A proline, the second of two in a row, sat in a loop at the heart of our site on 7,8-dihydroneopterin aldolase, an enzyme of folate biosynthesis. Facing it was an 85-residue minibinder.

The target had this sequence: MIVKQSKILLNNLRFHAFHGVLPQERVVGNDYVVSLDIACDLAKAMQSDDVGDTLNYAEVYQVVAAEMNEPCNLLEFLAGRMGSRLLETFPQIDELTLRIVKHNPPMGADCDGAGVEVHLINDKTELQTSVLS

And the binder began as: GEEYEEVSEEEFQRLKREALEILRRNPKLMRQIAYVLRMFDKYGSRESIEAYAEYIITMFGGRSLSEEEKRRLLRFAAARMLRRQ

A model of the two together, with the target as the first chain:
């Protein structure tokens, strides 16, 4: 048997967090939903039944929670910061789709939420660009 | 922040009736204000009432509300939040 593709999913993680550009958002907070679609090789864990051979989604959650607990202005910035931290912390991640939705945003629109979604590839070339400095 | 004071039961019922007259014509705004009031019940305190009122103000955008109607909605929301303290 050959595993062609495998993913770890964290679906609709819920937070109350204080991101946003409006001063009242930093006091009131907002309800957020964060979803992760993580491409990584699971073949070893499928055979060994050993948590040490997989990407532990409880550890992934802790990184996400830490990022949600550090307020910032823009969801775009939060997605970049969270994505970078995840790829740095878990080098076995090949690709990451990260979605962050602010529910009932403080704007005039009648909507369920507003958010960002990014698809990140761990190209592992950051050493090349950082050495140029 | 602006001073917010408790009101009598009679005054609260008057404020509620006036707010409901406006909100009946604006059902989506009613849902949005209800959401903010539920957040206040879960996370809010007397010290944060002004921030929640400012949050509600952002939800008036794109609606045909007079300044008087906005004031009545905010007065009701403030009174309702103080009641839960």
């Amino acid at each position: 048997m050959i595993v062609k593709q495998s993913k770890i999913l964290l679906n609709n993680l819920r937070f109350h967090a204080f991101h946003g550009v409006l001063p009242q958002e930093r006091v009131v907070g907002n309800d957020y939903v964060v979803s992760l679609d993580i491409a990584c090789d699971l073949a070893k864990a499928m055979q060994s039944d050993d948590v040490g051979d997989t990407l532990n989604y409880a550890e992934v959650y802790q990184v996400v929670a830490a990022e949600m607990n550090e307020p910032c202005n823009l969801l775009e910035f939060l997605a970049g910061r969270m994505g970078s931290r995840l790829l740095e912390t878990f080098p076995q991640i090949d690709e990451l789709t990260l979605r962050i939705v602010k529910h009932n945003p403080p704007m005039g629109a009648d909507c369920d939420g507003a958010g960002v979604e990014v698809h990140l590839i761990n190209d592992k070339t950051e050493l090349q660009t950082s050495v140029l400095s | 922040g602006e001073e917010y004071e408790e009101v009598s039961e009679e005054e609260f019922q008057r404020l509620k009736r006036e707010a409901l007259e406006i909100l009946r014509r604006n059902p989506k705004l009613m849902r949005q204000i209800a959401y903010v009031l539920r957040m206040f019940d879960k996370y809010g305190s007397r010290e944060s009432i002004e921030a929640y009122a400012e949050y509600i103000i952002t939800m008036f955008g794109g609606r045909s509300l007079s300044e008087e109607e906005k004031r009545r909605l905010l007065r009701f929301a403030a009174a309702r939040m103080l009641r839960r303290q």

Every structure and every effect on binding you will meet here was computed from models of the complex, and none was measured. Each design was built on the best one so far, which I'll call the reference, and compared with it.

At the outset, the binder's second helix reached the target's H16 and D31, both in strands, and loop residues N104, A109 and D110. Its third helix covered the target's Q24, V27, V28, N30 and that proline, P106.

We began in the binder's third helix. Once T58->S was made, the predicted interaction stayed about the same. Threonine had rested on the target's P106 and formed a backbone-to-backbone hydrogen bond with G108. Serine kept the proline contact but bonded to the target's Q24 instead, while binder M59 reached P106 and binder R63 bonded to the G108 backbone. Gains and losses may have cancelled, and the reference was unchanged.

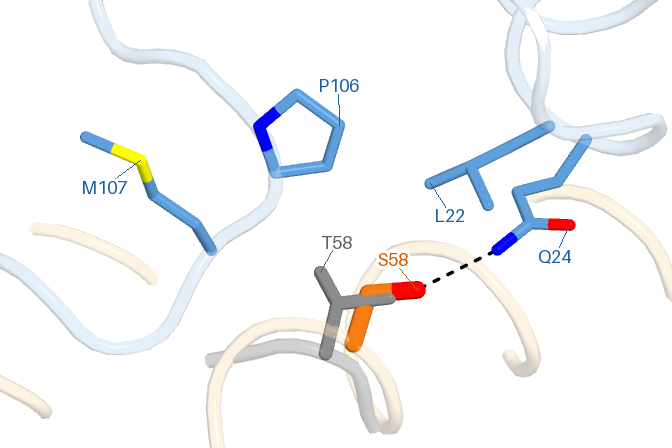
T58->S is shown with the old side chain in gray, the new one in orange, and target residues L22, Q24, P106 and M107 in blue. The close-ups each come from a single predicted structure, whose polar contacts are dashed; a bond that most other predictions lack is treated as absent in the text.

The binder was then changed by K28->G, in its second helix. What followed was a large enhancement of predicted binding. Lysine had formed a salt bridge with the target's D110, which glycine hardly reached. However, binder Q32 now lay against D110, and binder T58 and R63 gained hydrogen bonds to the target backbone at P106 and G108, respectively. Perhaps removing the long side chain let its neighbors fit the loop better. This design became the reference.

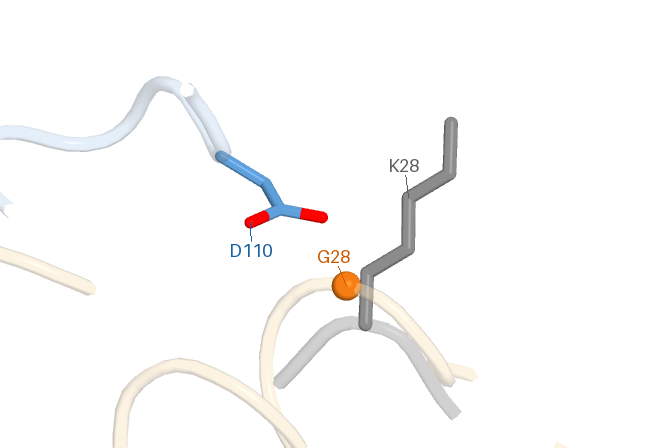
K28->G is shown beside the target's D110.

Together, E50->P and T58->S, both in the third helix, rendered the binder more potent in the prediction. Position 50 had no lasting target contact before or after. Serine again bonded to the target's Q24 and stayed on P106, giving up threonine's bonds to the target backbone, while binder Y55 and M59 gained packing against target N30 and P106. Serine alone had been neutral in an earlier background and proline was never tried alone, so we can't divide the credit. Both were carried forward.

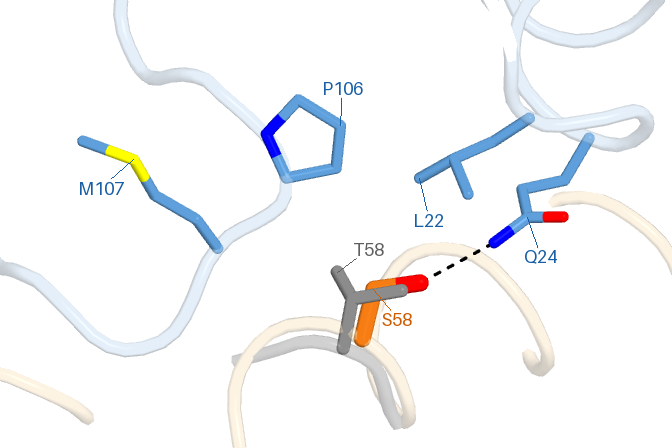
T58->S is shown among target residues L22, Q24, P106 and M107.

What Y55->I, in the same helix, did to modelled binding was reduce it. Tyrosine had spread across the target's Q24, V28, N30 and P106, hydrogen bonding to N30 and the N104 backbone. Isoleucine kept much of the packing and added target E25, but lost N30 and the hydrogen bonds. This spot seemed to want the ring's reach and its polar tip.

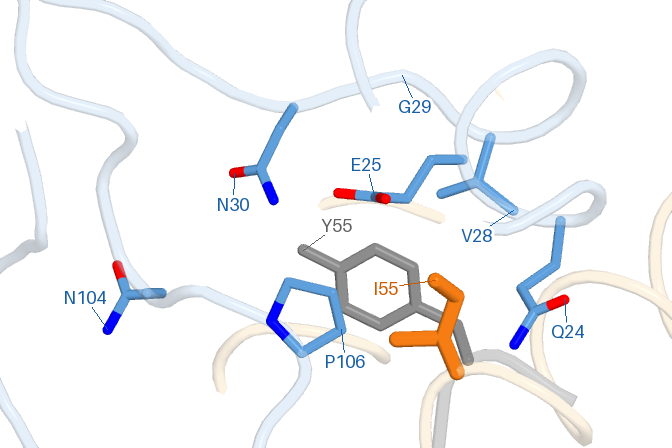
Y55->I is shown with target residues including Q24, E25, V28, N30, N104 and P106.

Once R31->W was made in the second helix, the predicted interaction was undermined. Arginine had paired its positive charge with the target's D110, whereas tryptophan found no stable partner. Binder R63 took up a salt bridge to D110, and binder Q32 shifted its packing from D110 to target N104, but this apparently did not compensate.

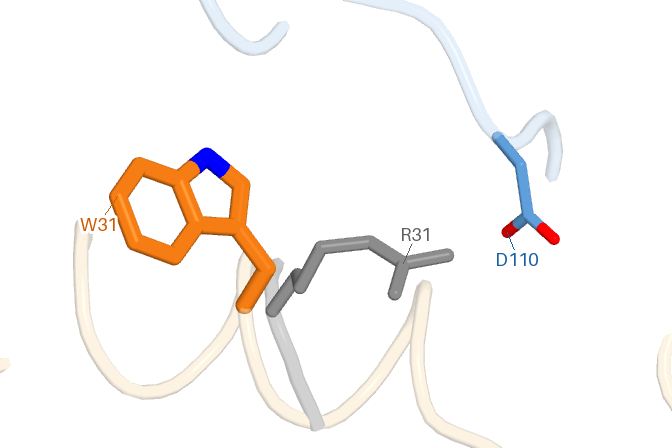
R31->W is shown next to the target's D110.

Next came R63->E, in a binder loop, and what followed was impaired binding in the model. Arginine had only grazed the target's G108, A109 and D110, and glutamate held no consistent contact. Binder Q32 also lost its hold on target M107, A109 and D110. An acid near D110 may have repelled the loop.

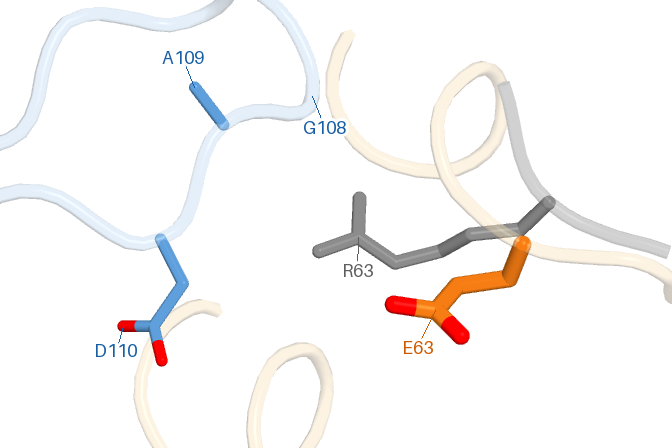
R63->E is shown near target residues G108, A109 and D110.

The substitution Q32->L, in the second helix, rendered the binder less potent by prediction. Glutamine had hydrogen bonded to the target backbone at M107 and A109 while leaning on D110. Leucine, whose side chain cannot hydrogen bond, merely brushed the loop. Binder R31 and Y35 found new bonds, but binder Y55 lost its bond to target N104. The loop's backbone probably needed a polar partner.

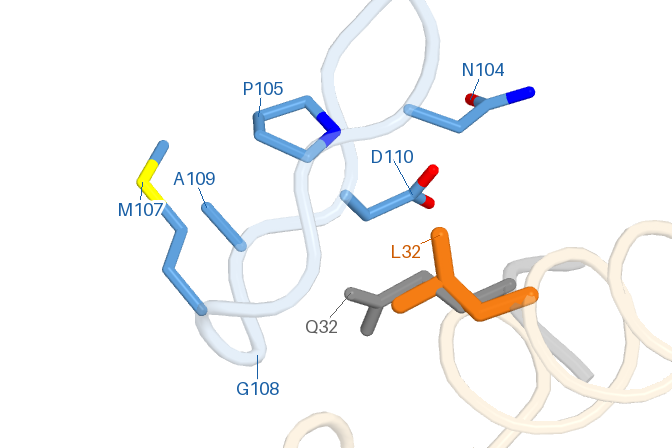
Q32->L is shown against the target loop, including N104, M107, A109 and D110.

What S48->K, in the third helix, did to computed binding was improve it. Serine had scarcely reached the target's V27, while lysine lay against it. Remember that lysine carries a long hydrocarbon stem beneath its charge, which plausibly suited the valine. This design became the reference.

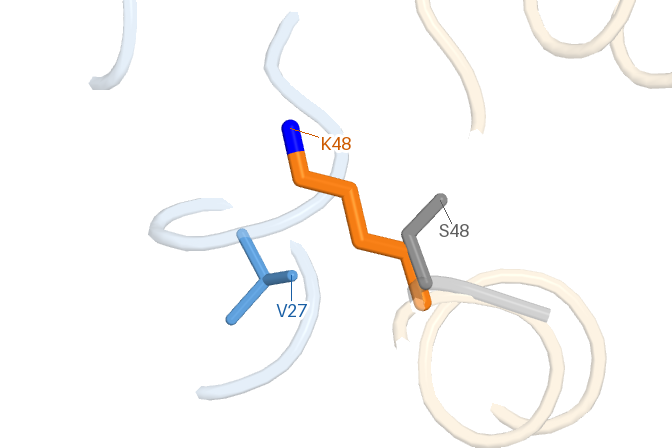
S48->K is shown beside the target's V27.

Once Y35->S was made in the second helix, the modelled interaction weakened. Tyrosine had hydrogen bonded to the target's D31 and covered both D31 and N104. Serine touched and bonded to N104 but let go of D31. Although binder M39 gained contact with target H16, spanning strand and loop appeared to matter more.

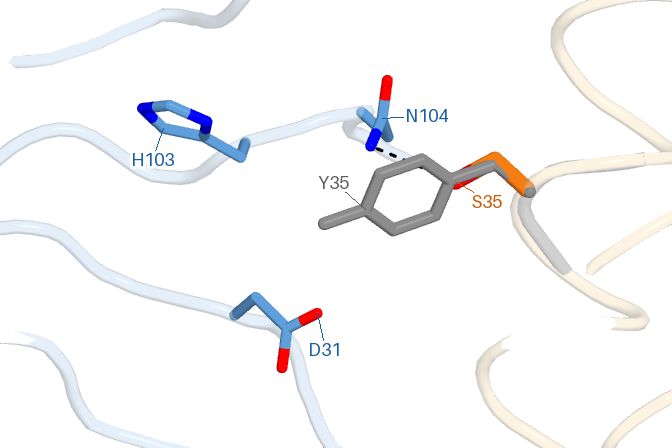
Y35->S is shown with target residues D31, H103 and N104.

Further along that helix, the binder was changed by Y43->I, and predicted binding fell sharply. Both side chains lay against the target's H16, so the contacts alone don't explain it. Possibly a flat aromatic ring matched histidine in a way that a branched side chain could not.

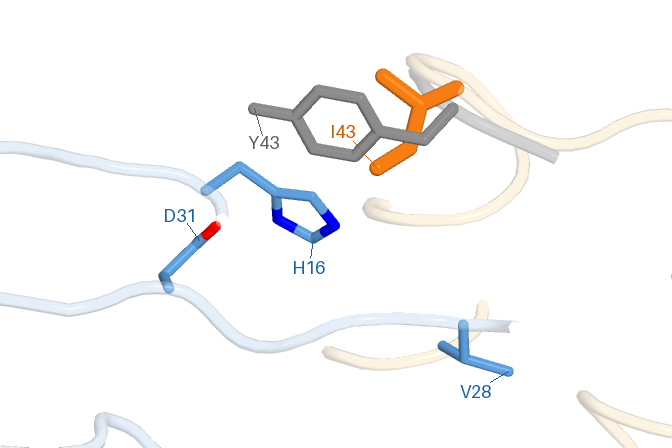
Y43->I is shown with target residues H16, V28 and D31.

Back in the third helix, S58->W rendered the binder less potent in the model. Tryptophan kept the target's P106, added L22 and restored the backbone bond with G108, but lost serine's bond to Q24. Since threonine had done about as well as serine without that bond, bulk seemed the likelier problem.

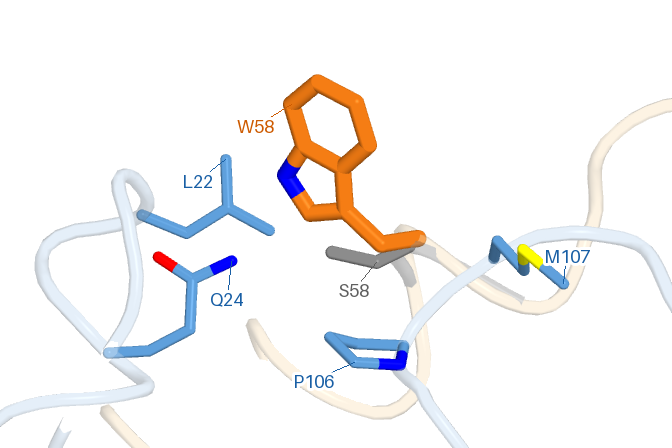
S58->W is shown among target residues L22, Q24, P106 and M107.

What Q32->S did to expected binding was reduce it. Serine made only glancing contact with the target's A109, losing glutamine's bonds to the loop backbone and its packing on D110. New contacts from binder Y35, M59 and R63 did not make up the difference. Taken with leucine, this suggested that the position needed length as well as polarity.

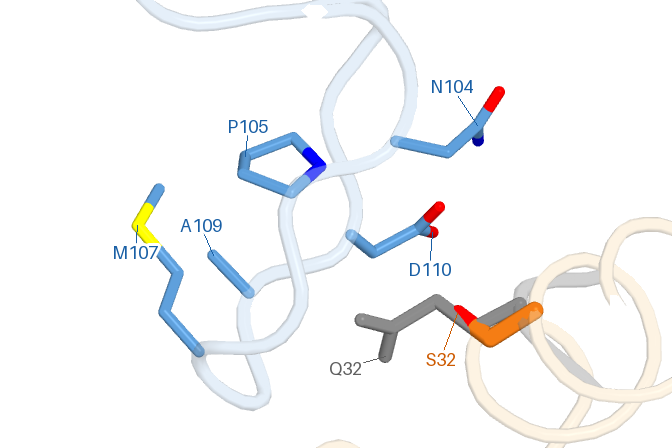
Q32->S is shown with target residues N104, P105, M107, A109 and D110.

Once A51->I and Y55->A were made together in the third helix, the predicted interaction was severely undermined. Alanine 51 had sat on the target's V27, and the tyrosine had linked the target's helix and loop. The variant could not be placed reliably on the target, so I can't describe its contacts. Crowding at 51, loss of the ring at 55, or both could have been responsible.

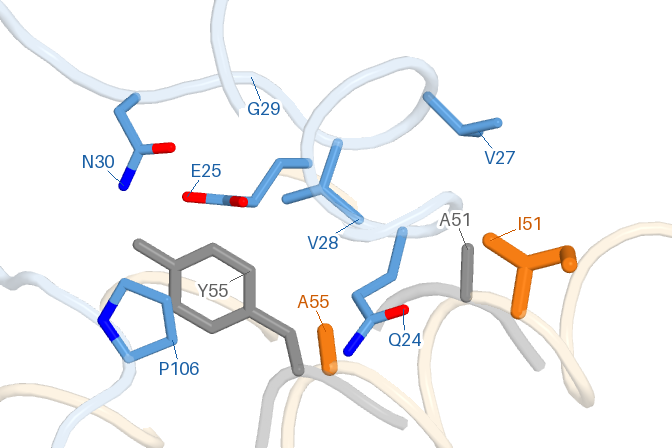
A51->I and Y55->A are shown with target residues including Q24, V27, V28, N30 and P106.

The binder was changed by Y43->R, and a large impairment of computed binding followed. Arginine still lay on the target's H16, joined by binder M39, while binder Q32 stopped packing against target D110. As with isoleucine, simply touching the histidine seemed insufficient, again pointing to the aromatic ring.

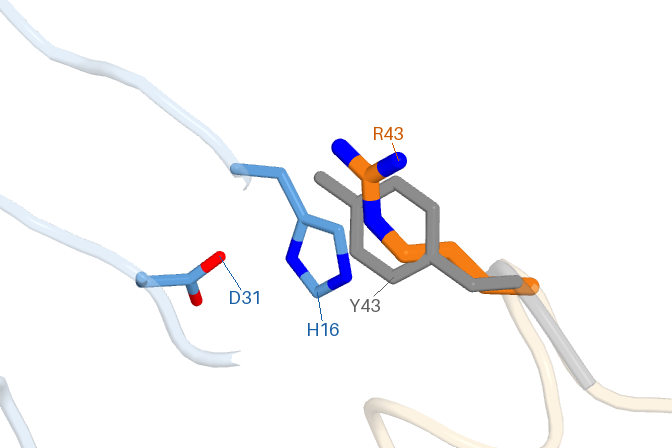
Y43->R is shown beside target residues H16 and D31.

The pair Q32->D and Y43->G rendered the binder far less potent in the prediction. Aspartate bonded to the target's N104 in place of M107 and A109, and glycine left H16 behind. Binder R31 lost its salt bridge to target D110, though binder R63 gained one, and binder Y55 lost its bond to N104. Both positions had been sensitive separately, so neither substitution could take sole blame.

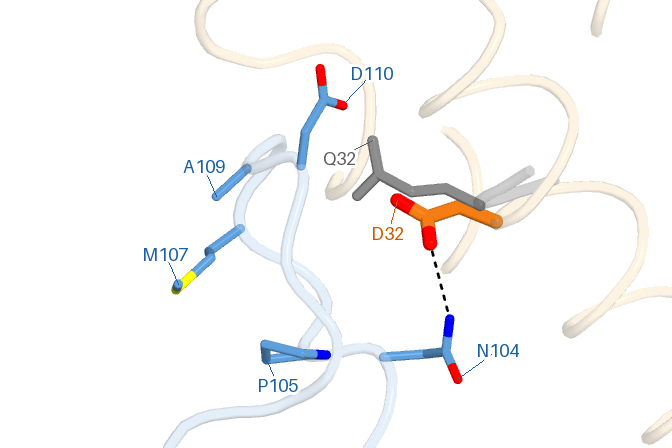
Q32->D is shown with target residues N104, P105, M107, A109 and D110.

What R63->H did to predicted binding was reduce it. Arginine had skimmed the target's G108, A109 and D110, and histidine skimmed only G108. Such faint contacts explain little, although both this result and the glutamate one fit a benefit from a long, positive side chain near D110.

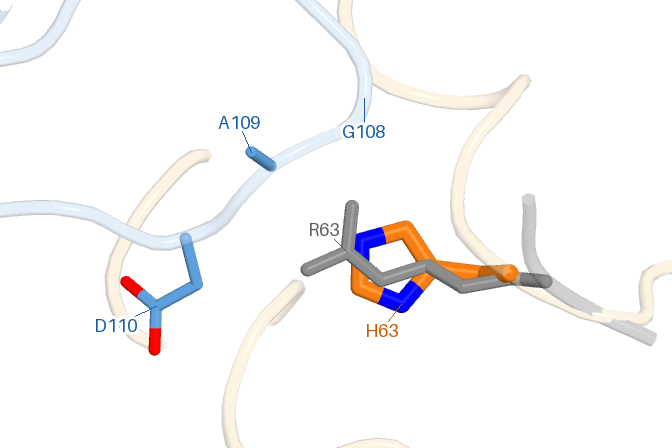
R63->H is shown near target residues G108, A109 and D110.

The best design overall therefore carried K28->G, S48->K, E50->P and T58->S. It was predicted to bind far better than the start, with a confidently modelled interface.

Its sequence was: GEEYEEVSEEEFQRLKREALEILRRNPGLMRQIAYVLRMFDKYGSREKIPAYAEYIISMFGGRSLSEEEKRRLLRFAAARMLRRQ

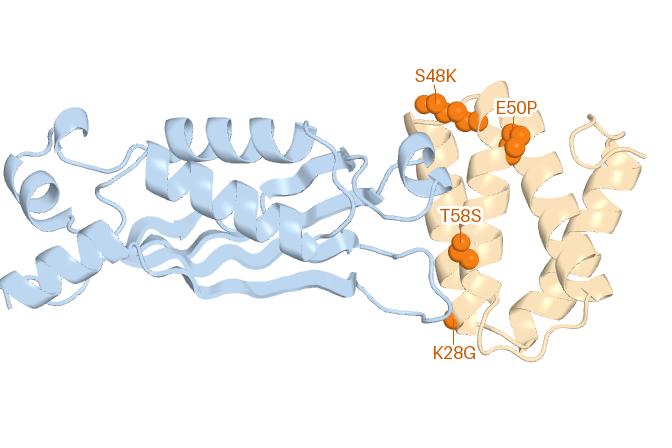
The whole final complex is shown with the target in pale blue, the binder in pale orange, and the side chains that differ from the start as orange spheres.

So what did this target want from a binder? The predictions favored tyrosines at binder positions 35, 43 and 55: the first spanning the target's D31 and N104, the second facing H16, and the third packing between helix and loop while bonding to N30 and N104. Along the target's loop, they favored a long, neutral hydrogen-bonding side chain at binder position 32, arginines at 31 and 63 near target D110, and glycine over lysine at 28. In the binder's third helix, they favored enough length at 48 to reach target V27, and a small polar residue at 58 beside target Q24 and P106, accompanied by proline at 50. They argued against bulk at 58, against giving up the positive charges at 31 and 63, and most strongly against losing the aromatic ring at 43 or combining a larger residue at 51 with a truncated one at 55.